# Nanobody mutants against a Pseudonocardia anti-sigma factor antagonist

The target was an anti-sigma factor antagonist from Pseudonocardia, possibly a single domain of it: MTISSSGSPSGSICVSAVHRPSPGVVVLDLTGELDIATTPSVAACIDEVAADGIEHLVLDVRDVSFMASSGVGLLFGLLNRDGIAAVHLVGVHRNDQVRRVLDVSGLRLLFPDHGSVEDALA

The starting nanobody, numbered sequentially rather than by an antibody scheme, was: QVQLVESGGGLVQAGGSLRLSCAASRSDFILLLMGWYRQAPGKQRELVADINLIGITKYADSVKGRFTIARDNAKNTAYLQMNSLKPEDTAVYYCNATIFISQIVDLWGQGTQVTVSS

Predicted complex (target, then binder):
């Protein structure tokens, strides 16, 4: 199932797709800028997909062009999010800007980074 | 538009303690790194301690075991507990924080004088 943003004030669609490859696993493909204008819609999507509890949330950041501190804040909030047992990142090693802000904040140490969704779930 | 509001400091006898505080003027920003630098007259500004968003700390060798940095992410506030103060700790202490909006931006406080008398 693909989720499309409509009527967004920023004009940016940050969650470009939602995948459910197996029970308890949700993958969000993220694109564009993760900043103050877009993180609320990503958070709302996460709240929706995690409403009944999930085991693994995978955030694919390969196509994220930019992550501001608000995006770091979104990820930080996920560490204490009820209803999600584990959060994984895909593609941080291929995204220098995202890697840098995660390193400065220390969050890179707390989110496993994988080359693919398959690796995240292995 | 985010300002760092510093408090604490002052005059203290050697062996005494002080606690510095640094609060962001807004709580809706995420500060990736917070810390203190200090500068004594005629010397370069040097890192004293910093703490990242997840609580990992770094200390200058000269303050290890005597100073402790902590942060309260809900209040966007950092604290520097300075124990066993020495006259060599006399300096202006500057709060620093790092935020990433479109680029890395370093925020600086106005500085707080700490004077340790022997």
């Amino acid at each position: 199932m693909t989720i499309s943003s409509s009527g967004s004030p920023s004009g940016s669609i940050c969650v470009s797709a939602v995948h459910r490859p197996s029970p308890g696993v949700v993958v969000l493909d993220l694109t564009g800028e993760l900043d103050i204008a877009t993180t609320p819609s990503v958070a709302a999507c996460i709240d929706e997909v995690a409403a009944d509890g999930i085991e693994h949330l995978v955030l694919d950041v390969r196509d994220v062009s930019f992550m501001a501190s608000s995006g770091v804040g979104l990820l930080f909030g996920l560490l204490n999010r009820d209803g999600i047992a584990a959060v994984h990142l895909v593609g941080v090693h291929r995204n220098d800007q995202v890697r840098r802000v995660l390193d400065v904040s220390g969050l890179r140490l707390l989110f496993p980074d994988h080359g693919s969704v398959e690796d995240a779930l292995a | 538009q985010v300002q760092l509001v510093e408090s604490g400091g002052g005059l203290v006898q050697a062996g005494g303690s002080l606690r510095l505080s640094c609060a962001a003027s807004r709580s809706d920003f995420i500060l990736l790194l917070m810390g203190w630098y200090r500068q004594a007259p005629g010397k370069q500004r040097e890192l004293v301690a910093d703490i990242n968003l997840i609580g990992i700390t770094k200390y200058a060798d000269s303050v290890k075991g005597r100073f402790t940095i902590a942060r309260d992410n809900a209040k966007n506030t950092a604290y520097l507990q300075m124990n066993s103060l020495k006259p060599e700790d006399t300096a202006v202490y500057y709060c620093n924080a790092t935020i990433f909006i479109s680029q890395i931006v370093d925020l600086w406080g106005q500085g707080t004088q700490v004077t340790v008398s022997s």

All structures and outcomes here were computed predictions, not laboratory measurements.

## I54→T

In the starting design, the first baseline, CDR2 residue I54 packed against the target's F76, G106, L107 and L110. I54→T rendered the binder far less sticky toward the target in the prediction. No reliable bound arrangement emerged. Threonine keeps isoleucine's branched shape but is smaller and carries a hydroxyl, which was probably costly to bury in this oily patch.

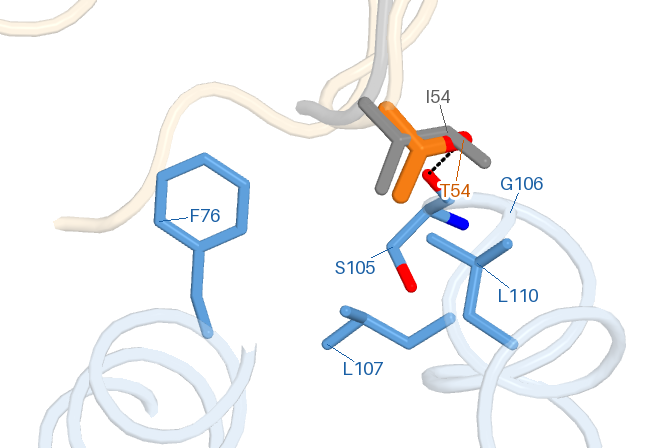
I54→T beside target F76, G106, L107 and L110, with the old side chain gray, the new one orange and target residues blue. The close-ups each come from a single predicted structure, whose polar contacts are dashed; some don't hold up in repeat predictions, and the text doesn't count them.

## L33→W + F100→Y + S102→R

Binder L33 (CDR1) and S102 (CDR3) only grazed target V104 and F66, respectively. Binder F100 (CDR3) lay against target Q97 and V101 and hydrogen-bonded through its backbone to target S69. As I read the prediction, the combination was a large loss for binding. The complex could not be modelled with confidence. All three replacements were larger, so crowding was plausible, but none could be singled out.

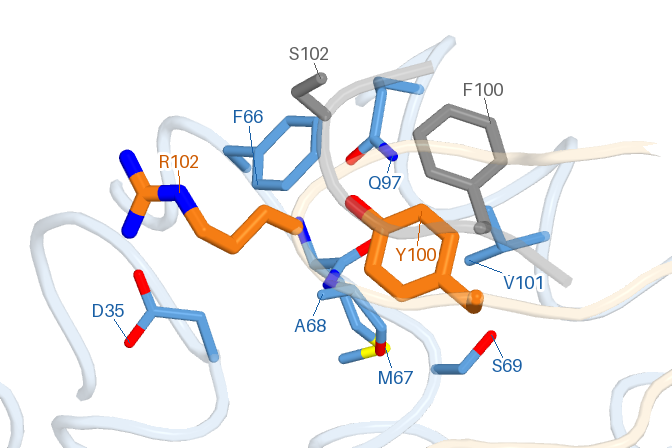
F100→Y and S102→R laid onto the baseline pose, near target F66, S69, Q97 and V101.

## L53→F

CDR2 residue L53 touched target F76, S105 and L107, and shared a backbone hydrogen bond with that serine. Following L53→F, the binder was predicted to bind much less tightly. It had no dependable pose. Since the position stayed hydrophobic, shape was the likelier problem: a rigid ring may have fitted less easily than leucine.

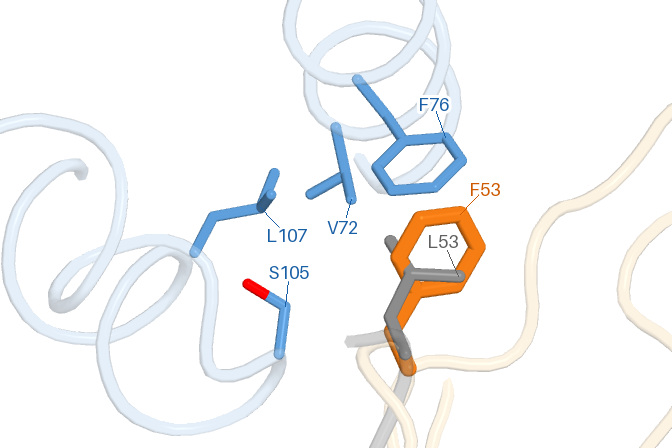
L53→F with target V72, F76, S105 and L107.

## I104→M

The binder's I104, in CDR3, rested against the target's R100. Under I104→M, predicted affinity went up sharply, and this mutant became the baseline. Methionine kept the arginine contact, while binder L32 gained one with target V101. A flexible, unbranched side chain may have lain more comfortably along the arginine's hydrocarbon stem and let the neighboring loop settle, though the small change in contacts hardly explained so large a gain.

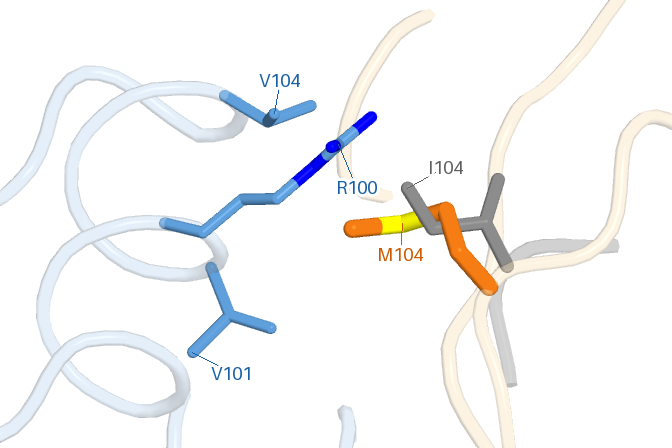
I104→M with target R100, V101 and V104.

## I54→V + I101→D

Binder I54 sat in the patch around target F76, and binder I101, in CDR3, brushed target F66 and A68. According to the prediction, the pair probably impaired binding severely, so I104→M alone remained the baseline.

V54 retained the patch contacts and added a backbone hydrogen bond to target S105. D101 still only brushed its neighbors, and binder F100 picked up target M67. The contacts did not account for the loss. A charge beside nonpolar residues was one suspect, but the mutations were not separated.

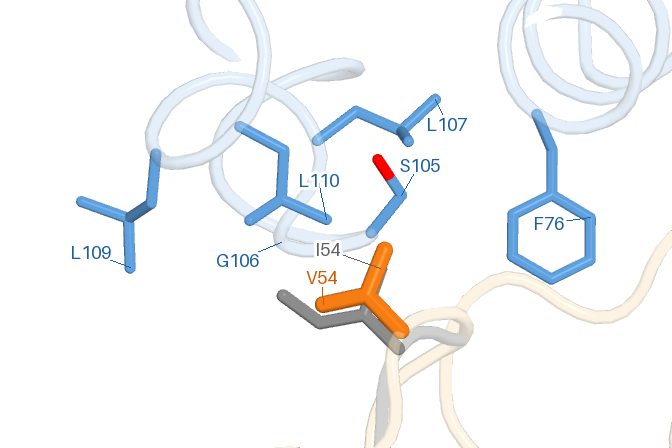
I54→V with target F76, S105, G106, L107 and L110.

## I101→E

This mutant changed only binder I101, with its marginal contacts to target F66 and A68. I101→E made the binder less sticky in the model and was dropped. Glutamate touched the same residues just as lightly, but binder F100 lost its packing against target A68. An acid here may have disturbed the way CDR3 sat, which would also fit the preceding aspartate mutant.

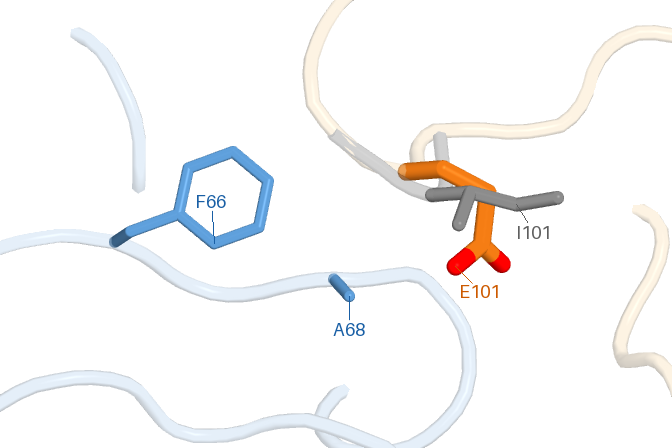
I101→E with target F66 and A68.

## I54→V + F100→L + M104→E

Binder I54 covered the target's F76 patch, and binder M104 leaned on target R100. In this baseline, binder F100 packed against target F66, A68, Q97 and V101. To my eye, the three mutations were a predicted loss for binding, and the baseline stood.

V54 again kept its packing and bonded to the target S105 backbone, while L100 gave up target Q97. E104 formed a salt bridge with target R100, but binder L32 lost target V101. An exposed ion pair competes with water and may not have repaid the lost packing, although no single mutation could be blamed.

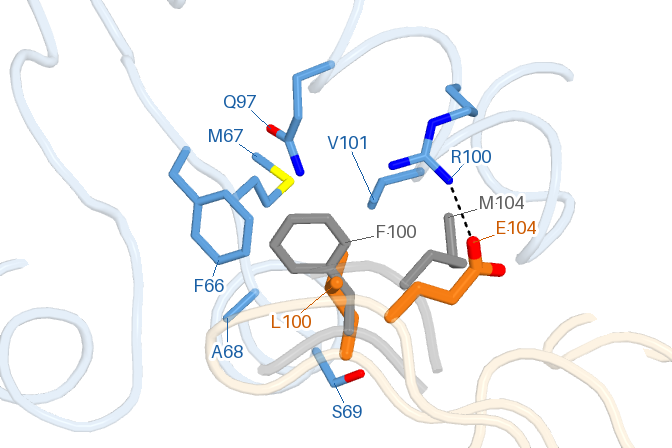
F100→L and M104→E with target F66, A68, Q97, R100 and V101.

## N52→T + I54→V + F100→V

In CDR2, N52 touched target S105 and I54 occupied the adjoining hydrophobic patch. Binder F100 spanned target F66, A68, Q97 and V101. With these mutations, the binder was expected to bind more tightly, and all three entered the baseline.

T52 reached target G106 as well as S105, and V54 held the patch. V100 let go of target Q97 and V101 but kept its backbone bonds to target S69. Elsewhere, binder L33 packed against target V104, and binder M104 gained target V101 and V104. Compact side chains may have let the loops sit closer to that helix, though the credit belonged to the set.

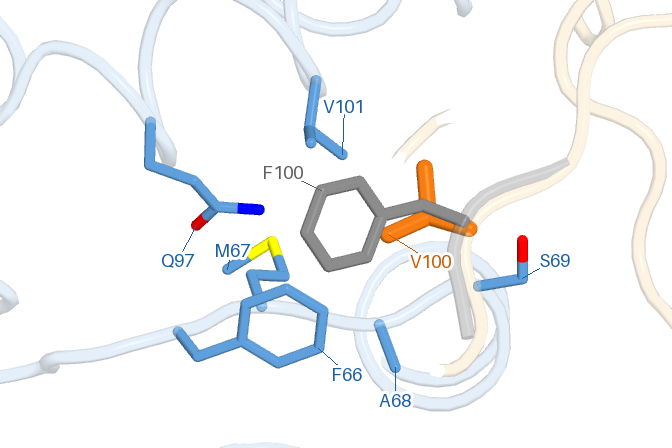
F100→V with target F66, A68, S69, Q97 and V101.

## L53→F + V100→D

Binder L53 now contacted target F76 and S105, while binder V100 packed on target F66 and A68. Under this pair, computed affinity went down, and neither mutation was kept.

This time phenylalanine was accommodated and added target V72, so the ring was not excluded outright. D100 hydrogen-bonded to target Q97 but lost target A68. Either a strained ring or a partly buried charge could have outweighed the new contacts.

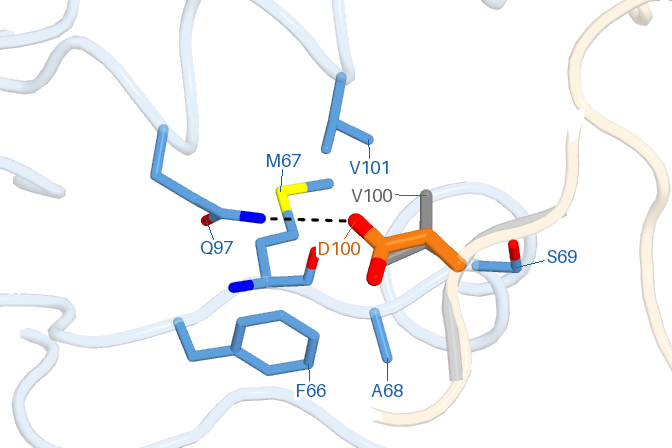
V100→D with target F66, A68, S69 and Q97.

## I56→V

CDR2 residue I56 made only glancing contact with target G106 and L109. Judging by the prediction, I56→V probably made no difference to binding, and the baseline kept isoleucine. Valine still skimmed target L109 but no longer reached G106. The missing carbon seemed to have contributed little at this edge of the interface.

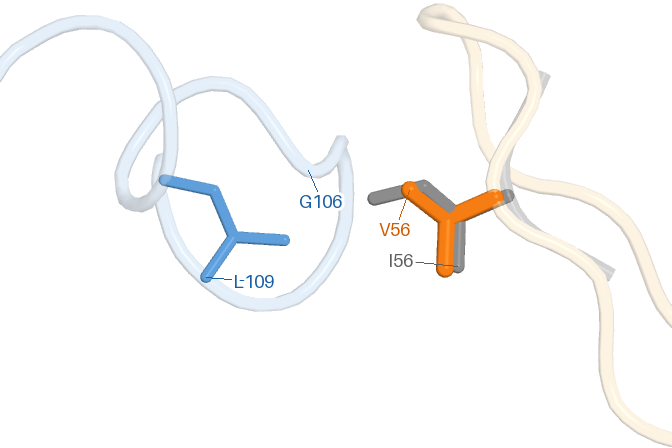
I56→V with target G106 and L109.

## V54→Y + I99→H + M104→W

Binder V54 filled the F76 patch on the target, binder I99 in CDR3 grazed target S69, and binder M104 lay across target R100, V101 and V104. These mutations left the modelled binder far less sticky, and they were discarded. No trustworthy pose was found. Three rings had replaced aliphatic side chains, two at well-packed positions, so excess bulk was a reasonable guess for the group.

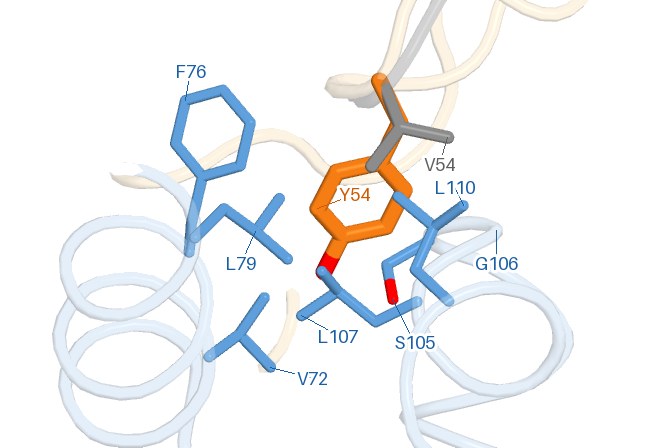
V54→Y laid onto the baseline pose, near target F76, G106, L107 and L110.

## V100→L + I101→E + M104→E

All three positions were in CDR3. V100 packed against target F66 and A68, I101 skirted the same pair, and M104 covered target R100, V101 and V104. The way I saw it, this mutant was a heavy loss for predicted binding.

L100 added target V101, and E101 brushed more of the target without packing firmly. E104 retained only faint contact with target R100. Binder L32 lost target V101, and binder T98 lost target V104. The two acids had probably weakened the hydrophobic cover over this helix, though leucine's share was unknown.

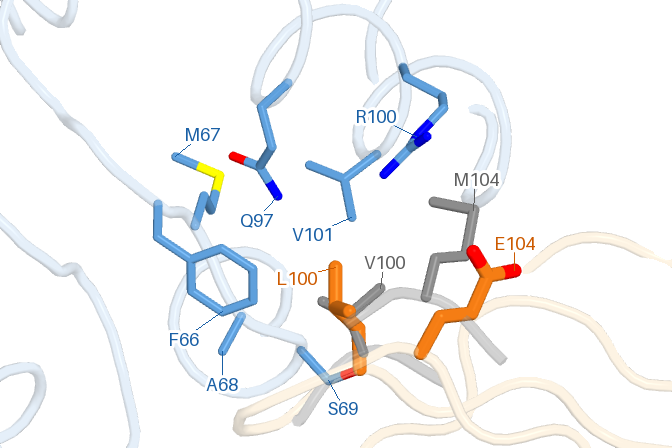
V100→L and M104→E with target F66, A68, R100 and V101.

## L32→E + S102→G

CDR1 residue L32 nestled among target S69, V72, V101, V104 and S105, whereas binder S102 scarcely met target F66. After both mutations, the binder was predicted to hold the target less tightly, so the baseline was unchanged.

E32 hydrogen-bonded to target S69 but lost target V101, which binder V100 now touched. G102 remained marginal. Burying a carboxylate among valines was the likelier cost, although glycine could also have loosened CDR3.

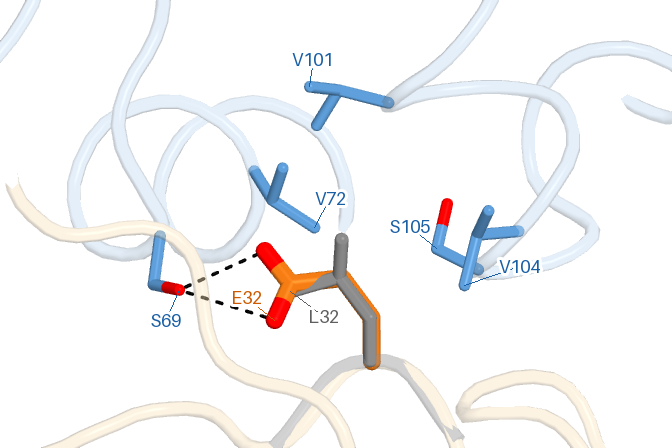
L32→E with target S69, V72, V101, V104 and S105.

## L32→R

Binder L32, in its valine-lined pocket on the target, was next changed alone. Under L32→R, modelled affinity fell steeply. The binder could not be placed with any certainty. Arginine is both long and charged, and together with the glutamate mutant this suggested that the pocket suited neither sign of charge.

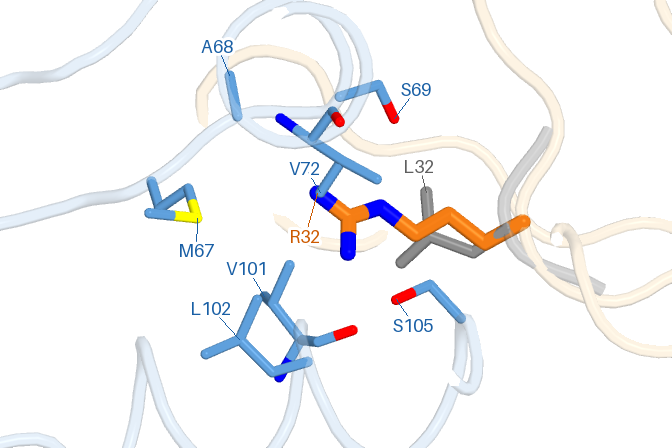
L32→R laid onto the baseline pose, near target S69, V72, V101 and S105.

## L32→F + L53→F

These two binder leucines flanked target S105, with L32 among the target's valines and L53 against its F76. By the computed result, the double mutation probably impaired binding badly. No convincing complex emerged. Both positions stayed nonpolar, which pointed to size or shape. Because L53→F had already fared poorly alone in the starting design, the cost of F32 remained uncertain.

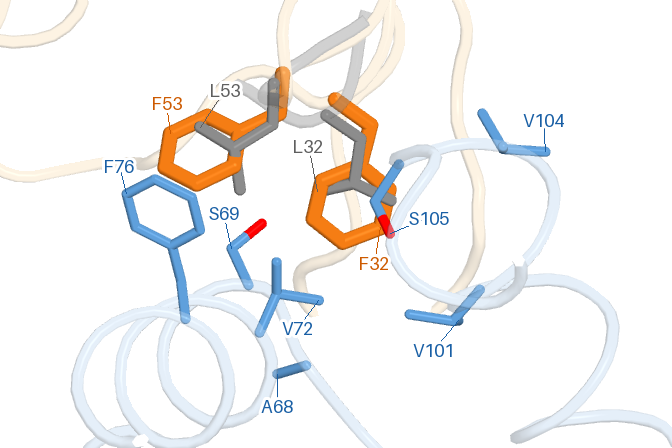
L32→F and L53→F with target V72, F76, V101, V104 and S105.

## V100→L + M104→E

Binder V100 rested on target F66 and A68, and binder M104 on target R100, V101 and V104. This time binder I101 was left intact. The pair rendered the binder much less sticky in the prediction and was not carried forward.

L100 reached target V101, and E104 made a salt bridge with target R100. However, position 104 no longer packed on the two target valines, and binder L32 again lost target V101. The same loss at L32 accompanied every E104 mutant, suggesting that methionine supported nearby packing. All of them also carried L100, however, so the effects stayed entangled.

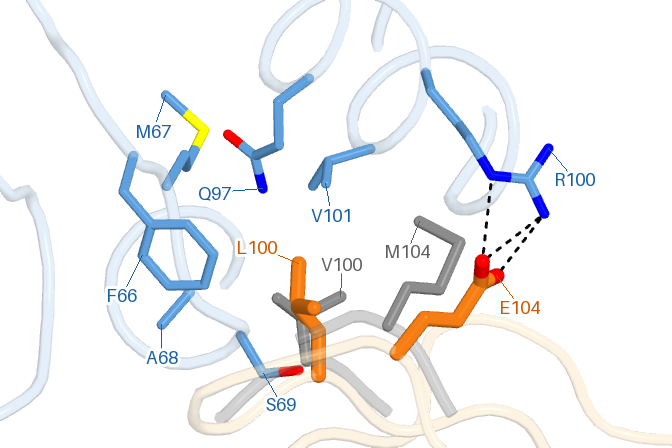
V100→L and M104→E with target F66, A68, S69, R100 and V101.

## V54→I + I56→F + V100→L

Binder V54 lay in the target's F76 patch, and binder I56 skimmed target G106 and L109. Binder V100 packed on target F66 and A68 and bonded through its backbone to target S69. I took the result as a major predicted loss for binding, which left the baseline in place.

I54 kept the patch, and F56 packed against target L109. L100 traded target F66 for V101 and lost its bonds to target S69. Binder I30 lost its own bond to that serine and its contact with target G73, while binder L32 also left the serine. The added bulk may have tilted the binder off this anchor. Leucine alone was an unlikely explanation, since other L100 mutants had kept their S69 bonds.

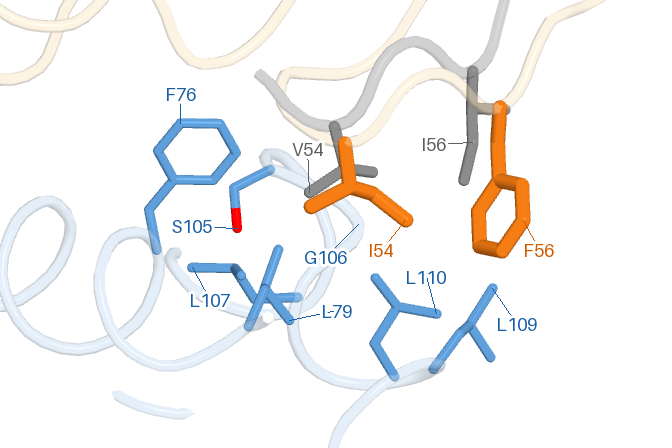
V54→I and I56→F with target F76, G106, L107, L109 and L110.

## L53→N

Binder L53 packed against target F76 and S105 and bonded to the latter's backbone. Following L53→N, the binder was expected to bind far less tightly. Its position on the target was unresolved. Asparagine is close to leucine in size, so polarity was the probable cause. Taken with the phenylalanine mutants, this suggested a need for both hydrophobicity and a leucine-like shape.

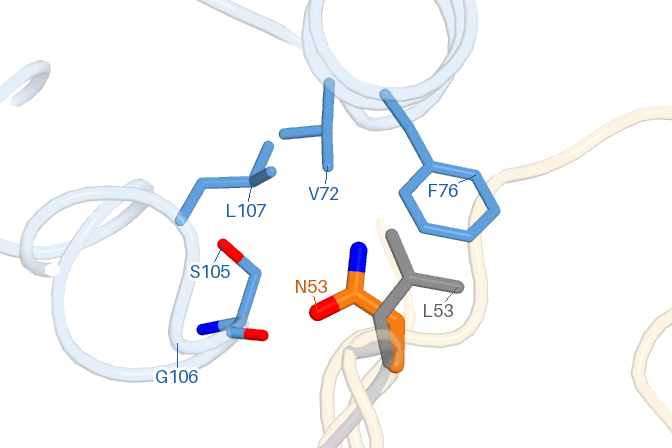
L53→N laid onto the baseline pose, near target V72, F76 and S105.

## F29→Q + I30→V

In CDR1, F29 had no consistent contact with the target. I30 packed on target S69 and G73 and made a backbone hydrogen bond to the serine. Under the two mutations, predicted affinity went up, and the mutant became the baseline.

Q29 likewise made no lasting contact, and V30 kept all of isoleucine's, so the contacts did not explain the gain. Either mutation might have subtly improved the loop's conformation.

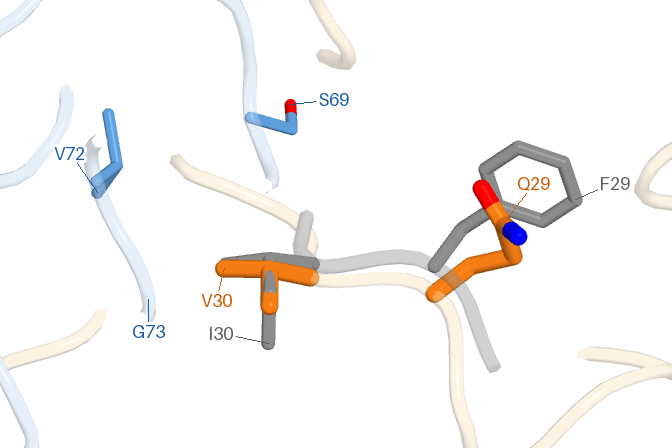
I30→V and F29→Q with target S69, V72 and G73.

## The final design and what the predictions favored

The best design overall carried F29→Q + I30→V + N52→T + I54→V + F100→V + I104→M. It had a confidently modelled interface and was predicted to bind far better than the start.

Its sequence was: QVQLVESGGGLVQAGGSLRLSCAASRSDQVLLLMGWYRQAPGKQRELVADITLVGITKYADSVKGRFTIARDNAKNTAYLQMNSLKPEDTAVYYCNATIVISQMVDLWGQGTQVTVSS

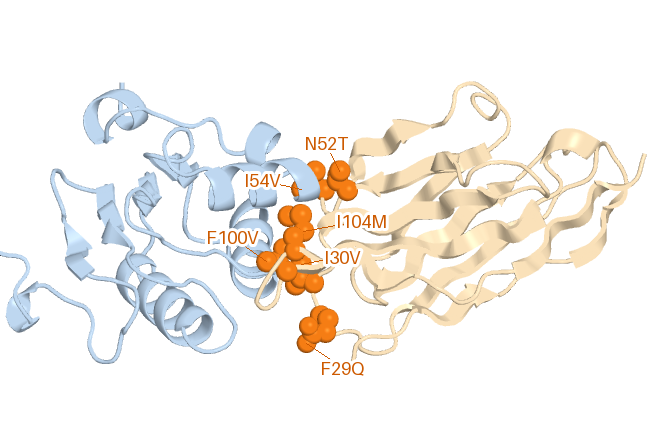
The final complex, with the target pale blue, the binder pale orange and side chains that differ from the start as orange spheres.

The predictions favored small to medium nonpolar side chains around two backbone anchors on the target: S69, bonded by binder positions 30 and 100, and S105, bonded by position 53. Leucine was preferred at binder 32, among target V72, V101 and V104, and at binder 53, against target F76. Binder 54 suited valine or isoleucine in the patch of target F76, G106, L107 and L110. Methionine at binder 104, which ended up covering target R100, V101 and V104, gave the only predicted gain traced to a single mutation. Valine at binder 30 and 100, threonine at 52 and glutamine at 29 were favored only in combinations, while position 56 tolerated trimming.

The predictions argued against polar side chains at binder 53 and 54, charge at 32, and an acid at 101 despite its light contact. Every mutant that introduced an aromatic ring or a charge fared worse, although many carried several mutations. Even a salt bridge to target R100 did not rescue a mutant, so the predictions favored preserving close hydrophobic packing and the backbone bonds over adding polar contacts.